# Reshaping a nanobody against a bacterial SnoaL-like protein

The starting design is a nanobody that sits on a bacterial SnoaL-like domain-containing protein, making contact through all three CDR loops.

Target sequence: MLDAEKRALIERYVRAYNDFNVDAMLATLAPDIRFENYAGEQLTVDSDGIDAFRRLAEQAAAHFRQREQRLLSVSIGPKAALTRVAYRGVLAGPSGDYRSGTVIELEGTTEFTFASGLIAKIVDCS

Starting nanobody: QVQLQESGGGLVQAGGSLRLSCAASGRTFDINLMGWFRQAPGKEREFVAAILWNSGRTKYVDSVKGRFTISRDNSKNTVYLEMNSLKPEDTAVYYCGAVTIFGFGYSPKVVYDYWGQGTQVTVSS

The two are predicted to dock like this:
């Protein structure tokens, strides 16, 4: 894949995420997509395959009434791309100690790996 | 909402074994990660072990590696902690915790948003 194609694919994925458009997110992903989320060094969520990713994406979307990944930088390498993201989310309901309407703001990174013209692995770190 | 109920605690001699269970109910499809923590009198609650709900990948605190095993039964929405070669310093109230607030699209930190009531484990010398 060309660097411009990798960038365009990432931008489609992020736009779909921000639009709460799970189908459009999945359209950027390989059928064997791997997903991992780290909070610091703790792996908190993973999935393997497009069906598991869809379930996770729908679950995650339901927790927010507003959400946004804003790309701060995109660094394209030979096998992977690394993004820095300003994240803002507003919770749709309470969960544990968090109240409905709680605003979550942070900066994070995402590593994207590509195969066959699609995103093959996503690793979110915050 | 998610509800968690621990069971299986008790009194055991050093070198012995116990199996703790944590049954989850309610919106269990929201669970991403389950963990065991423990709190001895006068100490802060400490991490013991965690298991990813979907993949079954595990993590342990160093002091229990090789002695404790965390596992899950998806059909029963239950997580287990098999504790072998128990030592007096393992004496604590053991808590089960669940993470349901996404990790998808960034989380500010690991937040166990649901907890059980705890089960006492006492290891006598």
């Amino acid at each position: 894949m060309l660097d411009a194609e990798k960038r365009a694919l990432i931008e489609r994925y992020v736009r779909a995420y921000n639009d709460f458009n799970v189908d459009a997110m999945l359209a950027t992903l390989a059928p064997d997509i791997r997903f991992e989320n780290y909070a610091g060094e703790q792996l908190t969520v993973d999935s393997d395959g497009i069906d598991a990713f869809r379930r996770l994406a729908e679950q995650a979307a339901a927790h927010f009434r507003q959400r946004e990944q804003r790309l701060l930088s995109v660094s394209i390498g030979p096998k992977a791309a690394l993004t820095r993201v300003a994240y803002r989310g507003v919770l749709a309901g309470p969960s544990g100690d968090y109240r409905s309407g709680t605003v979550i703001e942070l900066e994070g990174t995402t590593e994207f790996t590509f195969a066959s013209g699609l995103i093959a692995k996503i690793v979110d770190c915050s | 909402q998610v509800q968690l109920q621990e069971s299986g605690g008790g009194l055991v001699q050093a070198g012995g074994s116990l199996r703790l269970s944590c049954a989850a109910s309610g919106r269990t499809f929201d669970i991403n990660l389950m963990g065991w923590f423990r709190q001895a009198p006068g100490k802060e609650r400490e991490f013991v072990a965690a298991i990813l709900w979907n993949s079954g990948r595990t993590k342990y605190v160093d002091s229990v590696k090789g002695r404790f095993t965390i596992s899950r039964d998806n059909s029963k929405n239950t997580v287990y902690l098999e504790m072998n070669s128990l030592k007096p310093e393992d004496t604590a109230v053991y808590y089960c915790g669940a993470v349901t607030i996404f990790g998808f699209g960034y989380s500010p930190k690991v937040v166990y948003d649901y907890w059980g009531q705890g089960t006492q484990v006492t290891v006598s010398s």

Numbering runs sequentially along each chain, without an antibody numbering scheme. All structures and shifts in binding are computed predictions, unconfirmed by experiment.

CDR1 meets target V45 and Q59, while CDR2 lies along the target strand from L43 to D46. In CDR3, F104 nestles among target Y17, M25, F35, F53, L56, A57 and A60, and Y106 rests against the sheet. Mutations are always in the binder, and each variant is compared with the parent sequence, the best design so far.

## 1. Positions 32, 33, 104 and 106

Q: What does N32->H/L33->H/F104->L/Y106->D do? N32 contacts target V45 and Q59, L33 grazes target Q42 to T44, and both aromatics are extensively packed.

A: The variant is predicted to be damaging. H32 keeps its neighbours and H33 hydrogen-bonds to target Q42 and T44, but L104 touches only target I104, and D106 only target A39. Losing both aromatic anchors probably outweighs the new bonds.

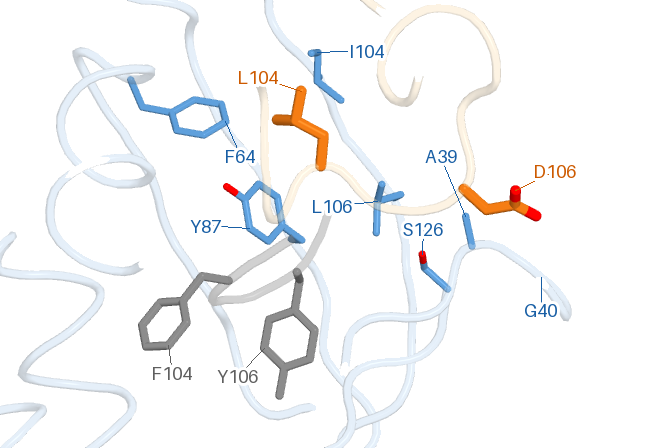
Y106->D/F104->L near target A39, Y87 and I104, with the old binder laid onto the new pose; old side chains are gray, new ones orange and target residues blue. The close-ups each come from a single predicted structure, whose polar contacts are dashed; some don't hold up in repeat predictions, and the text doesn't count them.

## 2. Positions 32 and 102

Q: N32 hydrogen-bonds to target Q59, and F102 brushes target V45 and I104. How does N32->L/F102->P fare?

A: This pair is predicted to be damaging too. P102 settles against target Q59, A60 and H63, while L32 retains only target V45. The missing hydrogen bond or a proline-stiffened loop could be responsible.

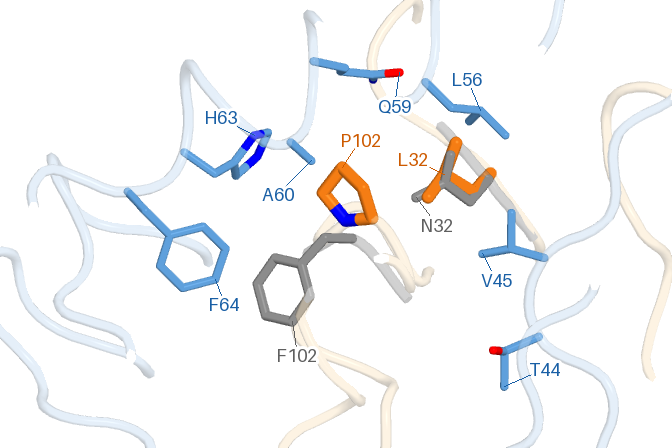
F102->P/N32->L beside target V45, Q59, A60 and H63.

## 3. Positions 33 and 114

Q: What follows from L33->F/Y114->D, where L33 lightly touches target Q42 to T44 and Y114 skims target S95 and G96?

A: The change is predicted to be severely damaging. No reliable binding arrangement emerges, so contacts cannot explain it.

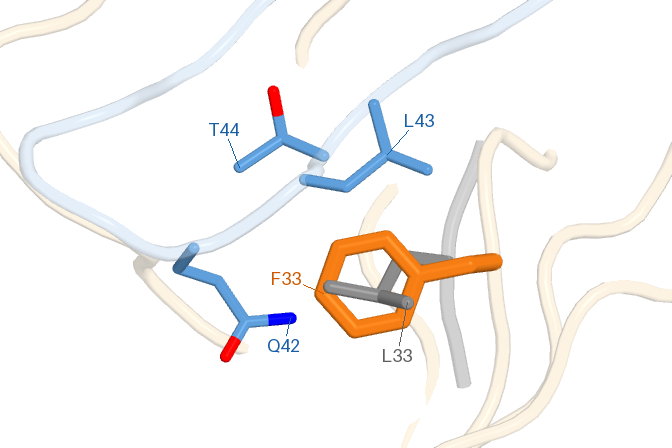
L33->F by target Q42, L43 and T44.

## 4. Positions 104 and 106

Q: F104 occupies its hydrophobic pocket, while Y106 packs against target Y87 and L106, among others, and hydrogen-bonds to target T110. What about F104->L/Y106->R?

A: The pair is predicted to be advantageous and becomes the parent sequence. L104 stays against target F35, F53, L56 and A57. R106 forms a salt bridge with target D124 and hydrogen-bonds to target Q69, T110, S126 and the backbone of T109 and C125. Arginine seems to suit this acidic, polar site, unlike the aspartate in variant 1, although neither mutation is tested alone.

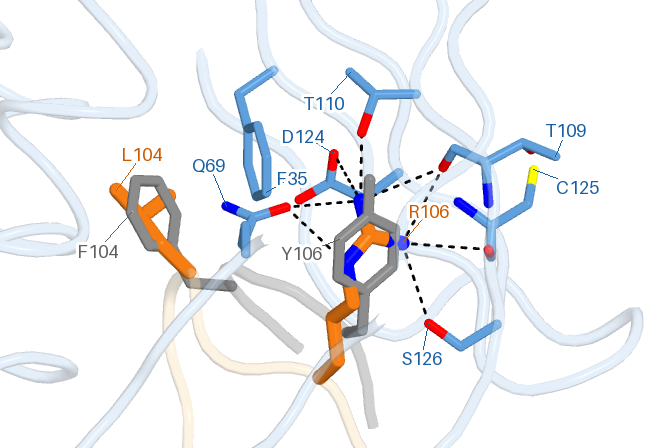
Y106->R/F104->L with target F35, Q69, T110, D124 and S126.

## 5. Positions 33 and 101

Q: How does L33->I/I101->L turn out? L33 grazes target Q42 and T44, and I101 leans on target H63 and S95.

A: Though conservative, these swaps are predicted to be strongly damaging. I33 packs on target T44, L101 shifts to target Y98, and CDR2 loses contacts with target V45 and the D46 backbone. Altered branching may displace the loops.

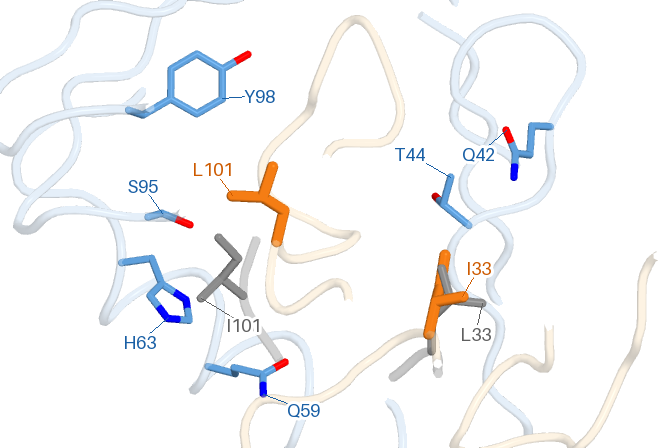
I101->L/L33->I among target T44, H63, S95 and Y98.

## 6. Positions 33 and 52

Q: L33 has only glancing contacts, whereas L52 spans target L43 to D46. What comes of L33->H/L52->I?

A: The result is predicted to be very damaging. H33 hydrogen-bonds to the target T44 backbone, but I52 reaches only target L43 and T44. Leucine's shape probably covers this strand better.

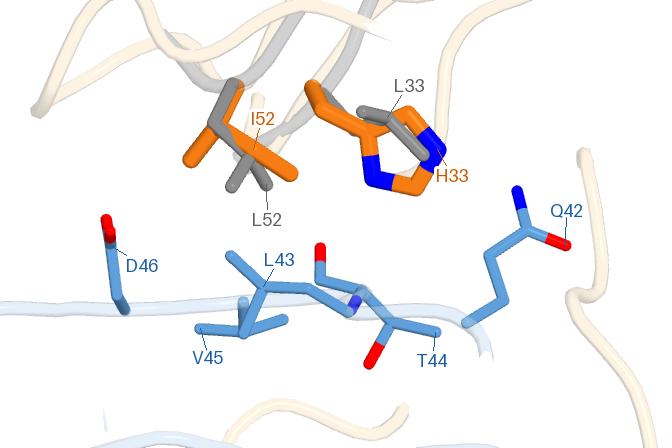
L52->I/L33->H along target Q42 to D46.

## 7. Positions 29, 102, 108 and 110

Q: What is the effect of F29->D/F102->L/P108->E/V110->P? F29's backbone bonds to target R55, F102 packs on target F64, Y98 and I104, P108 on target L106, and V110 on target Q42 and T44.

A: Together they are predicted to be advantageous, giving a new parent sequence. D29's backbone bonds to target Q59, L102 rests on target L91 and Y98, and P110 adds target A39. E108 makes a backbone hydrogen bond with target G40, plausibly because, unlike proline, it has an amide hydrogen. CDR3 may fit better overall, despite losing binder K109's salt bridge with target D97, but no single mutation can be credited.

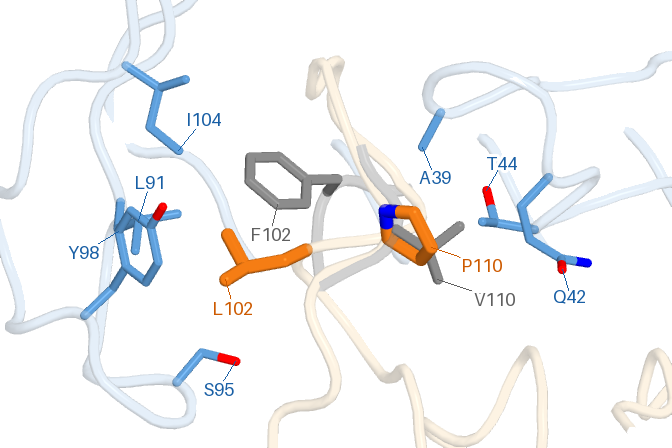
F102->L/V110->P near target A39, T44, L91 and Y98, with the old binder laid onto the new pose.

## 8. Positions 33, 52, 102 and 105

Q: L33 and L52 now cover target Q42 to D46, L102 meets target L91 and Y98, and G105 skims target N37, F64 and Y87. What does L33->G/L52->R/L102->A/G105->A bring?

A: The set is predicted to be heavily damaging. R52 bonds to the target L43 backbone and A105 packs on target F64, but G33 and A102 have almost no contact. Stripping away leucine packing is a likely cause.

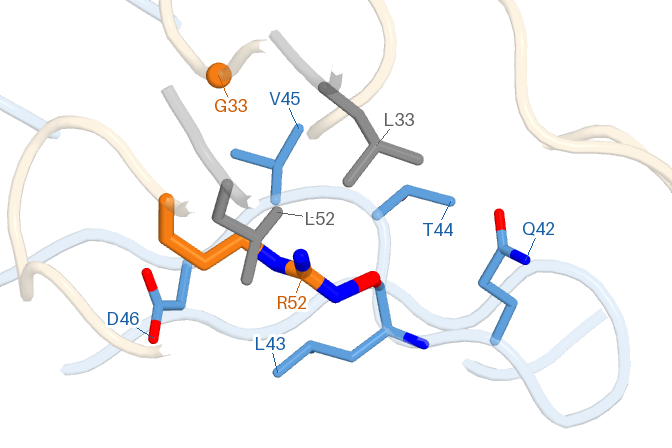
L52->R/L33->G facing target Q42 to D46.

## 9. Positions 59 and 113

Q: Binder K59 brushes target E41 and Q42, and D113 hydrogen-bonds to target S95. What happens with K59->Q/D113->K?

A: This variant is predicted to be highly damaging. Binder Q59 bonds to target Q42 and L43, and K113 to the target P94 backbone, while I101 leaves target H63. These contacts do not readily explain so large a setback.

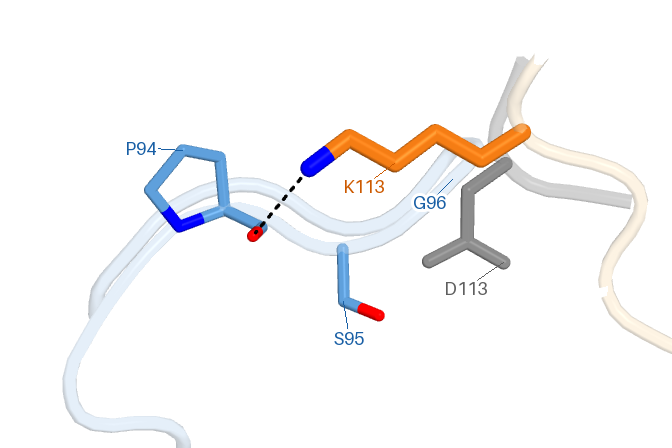
D113->K beside target P94, S95 and G96.

## 10. Positions 54 and 105

Q: How does N54->V/G105->N compare? N54 grazes target D46, and G105 lies near target N37, F64 and Y87.

A: It is predicted to be severely damaging. V54 has no stable partner, although N105 bonds to target Y17 and A60 and packs on target F64. Both replacements of G105 accompany setbacks, so the loop may need glycine's flexibility.

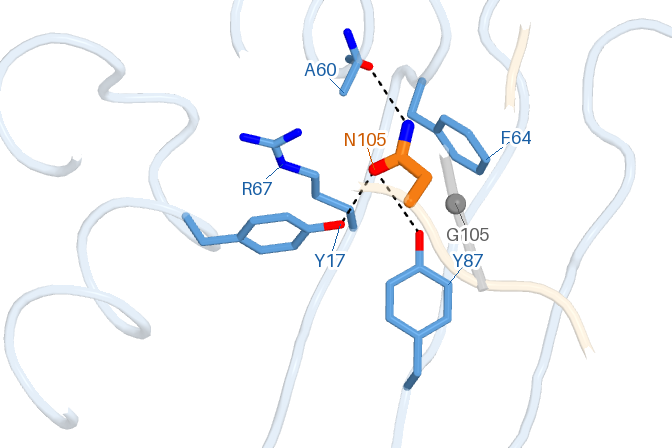
G105->N among target Y17, A60 and F64.

## 11. Positions 27 and 30

Q: R27 just reaches target H63, and D30 hydrogen-bonds to target Q59. What does R27->M/D30->P change?

A: The pair is predicted to be tolerated, with no clear gain, so the parent sequence stays. M27 makes no lasting contact and P30 only brushes target Q59, suggesting that D30's bond matters little.

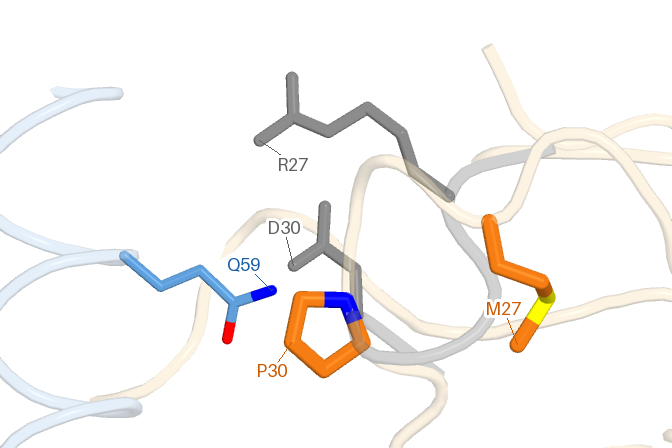
D30->P/R27->M near target Q59, with the old binder laid onto the new pose.

## 12. Positions 30 and 34

Q: What about D30->Q/M34->V, given that D30 bonds to target Q59 and M34 has no persistent target contact?

A: These mutations are predicted to be advantageous and are carried forward. Q30 merely grazes target Q59 and H63, and V34 remains out of contact, so the interface offers no evident explanation.

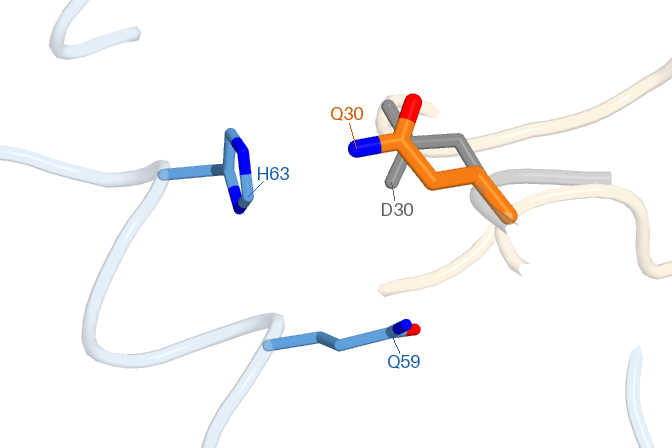
D30->Q next to target Q59 and H63.

## 13. Positions 33, 106, 109 and 111

Q: L33 packs on target Q42 and T44, R106 pairs with target D124, K109 skims target A39 and G40, and V111 meets target Y98. How does L33->Y/R106->D/K109->I/V111->L fare?

A: The combination is predicted to be strongly damaging, and no dependable pose is found. Placing aspartate near target D124 could turn attraction into repulsion, though the other mutations may contribute.

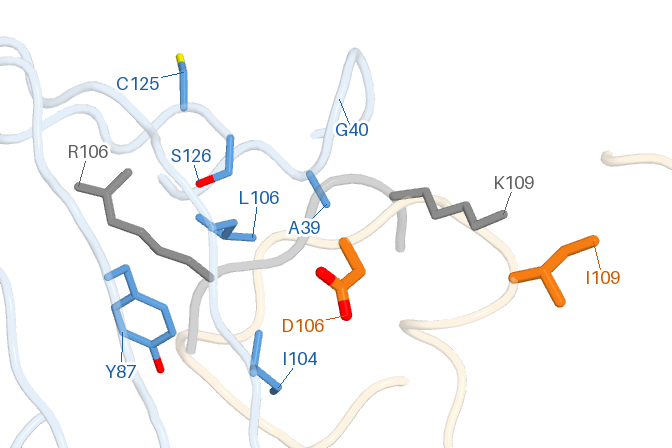
R106->D/K109->I near target A39, Y87 and S126, with the variant laid onto the earlier design's pose.

## 14. Positions 52 and 114

Q: L52 covers target L43 to D46, and Y114 now packs on target G96 and bonds to its backbone. What results from L52->R/Y114->L?

A: This is predicted to be very damaging. R52 keeps only target L43, L114 loses contact, and binder R57 loses its salt bridge with target D46. Weaker strand coverage probably contributes, even though L104 gains pocket contacts.

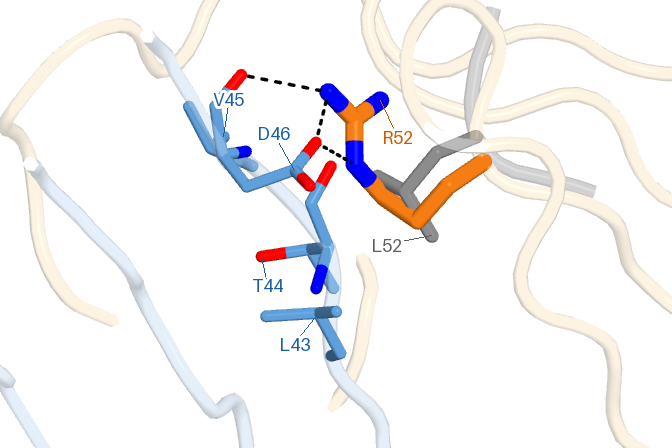
L52->R against target L43 to D46.

## 15. Positions 52, 104, 107 and 112

Q: What does L52->N/L104->G/S107->T/Y112->L do? L52 lines the strand, L104 packs on target L56, Q59 and A60, S107 brushes target Y38 to G40, and Y112 grazes target Y98.

A: The variant is predicted to be severely damaging and yields no trustworthy pose. Removing two hydrophobic anchors is a plausible cause.

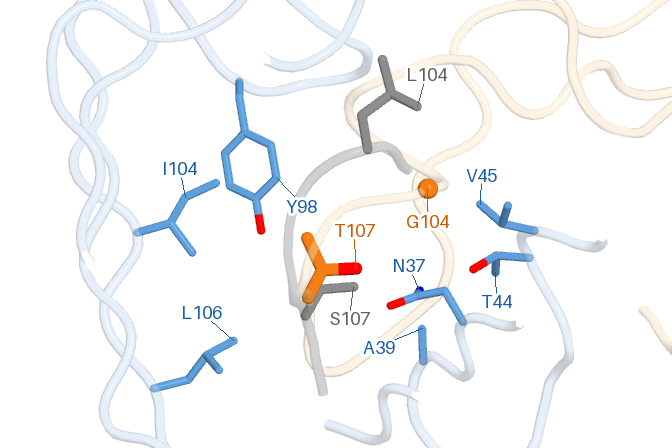
L104->G/S107->T near target N37, A39, V45 and I104.

## What this target wants

The best design is variant 12, predicted to bind far better than the start, with a confidently modelled interface. It carries F29->D/D30->Q/M34->V/F102->L/F104->L/Y106->R/P108->E/V110->P.

Final nanobody: QVQLQESGGGLVQAGGSLRLSCAASGRTDQINLVGWFRQAPGKEREFVAAILWNSGRTKYVDSVKGRFTISRDNSKNTVYLEMNSLKPEDTAVYYCGAVTILGLGRSEKPVYDYWGQGTQVTVSS

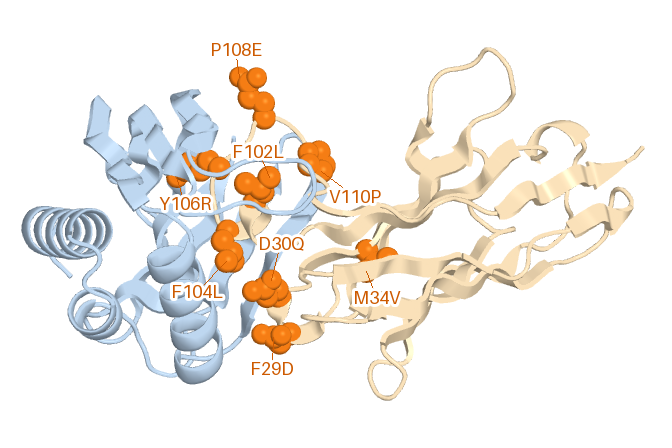
The whole final complex, with the target pale blue, the binder pale orange and side chains that differ from the start as orange spheres.

The predictions favor arginine at binder position 106, pairing with target D124 and the polar groups around it. They favor hydrophobic packing from L104 against the helix at target L56 and A60, and from L102 against target L91 and Y98. Along the target strand from Q42 to D46, they favor L33, L52 and P110 for packing, with binder R57 bridging target E36 and D46. D113 and Y114 add hydrogen bonds to the target loop at S95 and G96, while position 30 accepts varied side chains.

Because mutations come in groups, individual blame is uncertain. Still, the predictions argue against aspartate at 106, replacing L33, L52 or G105, and giving up close packing for extra hydrogen bonds.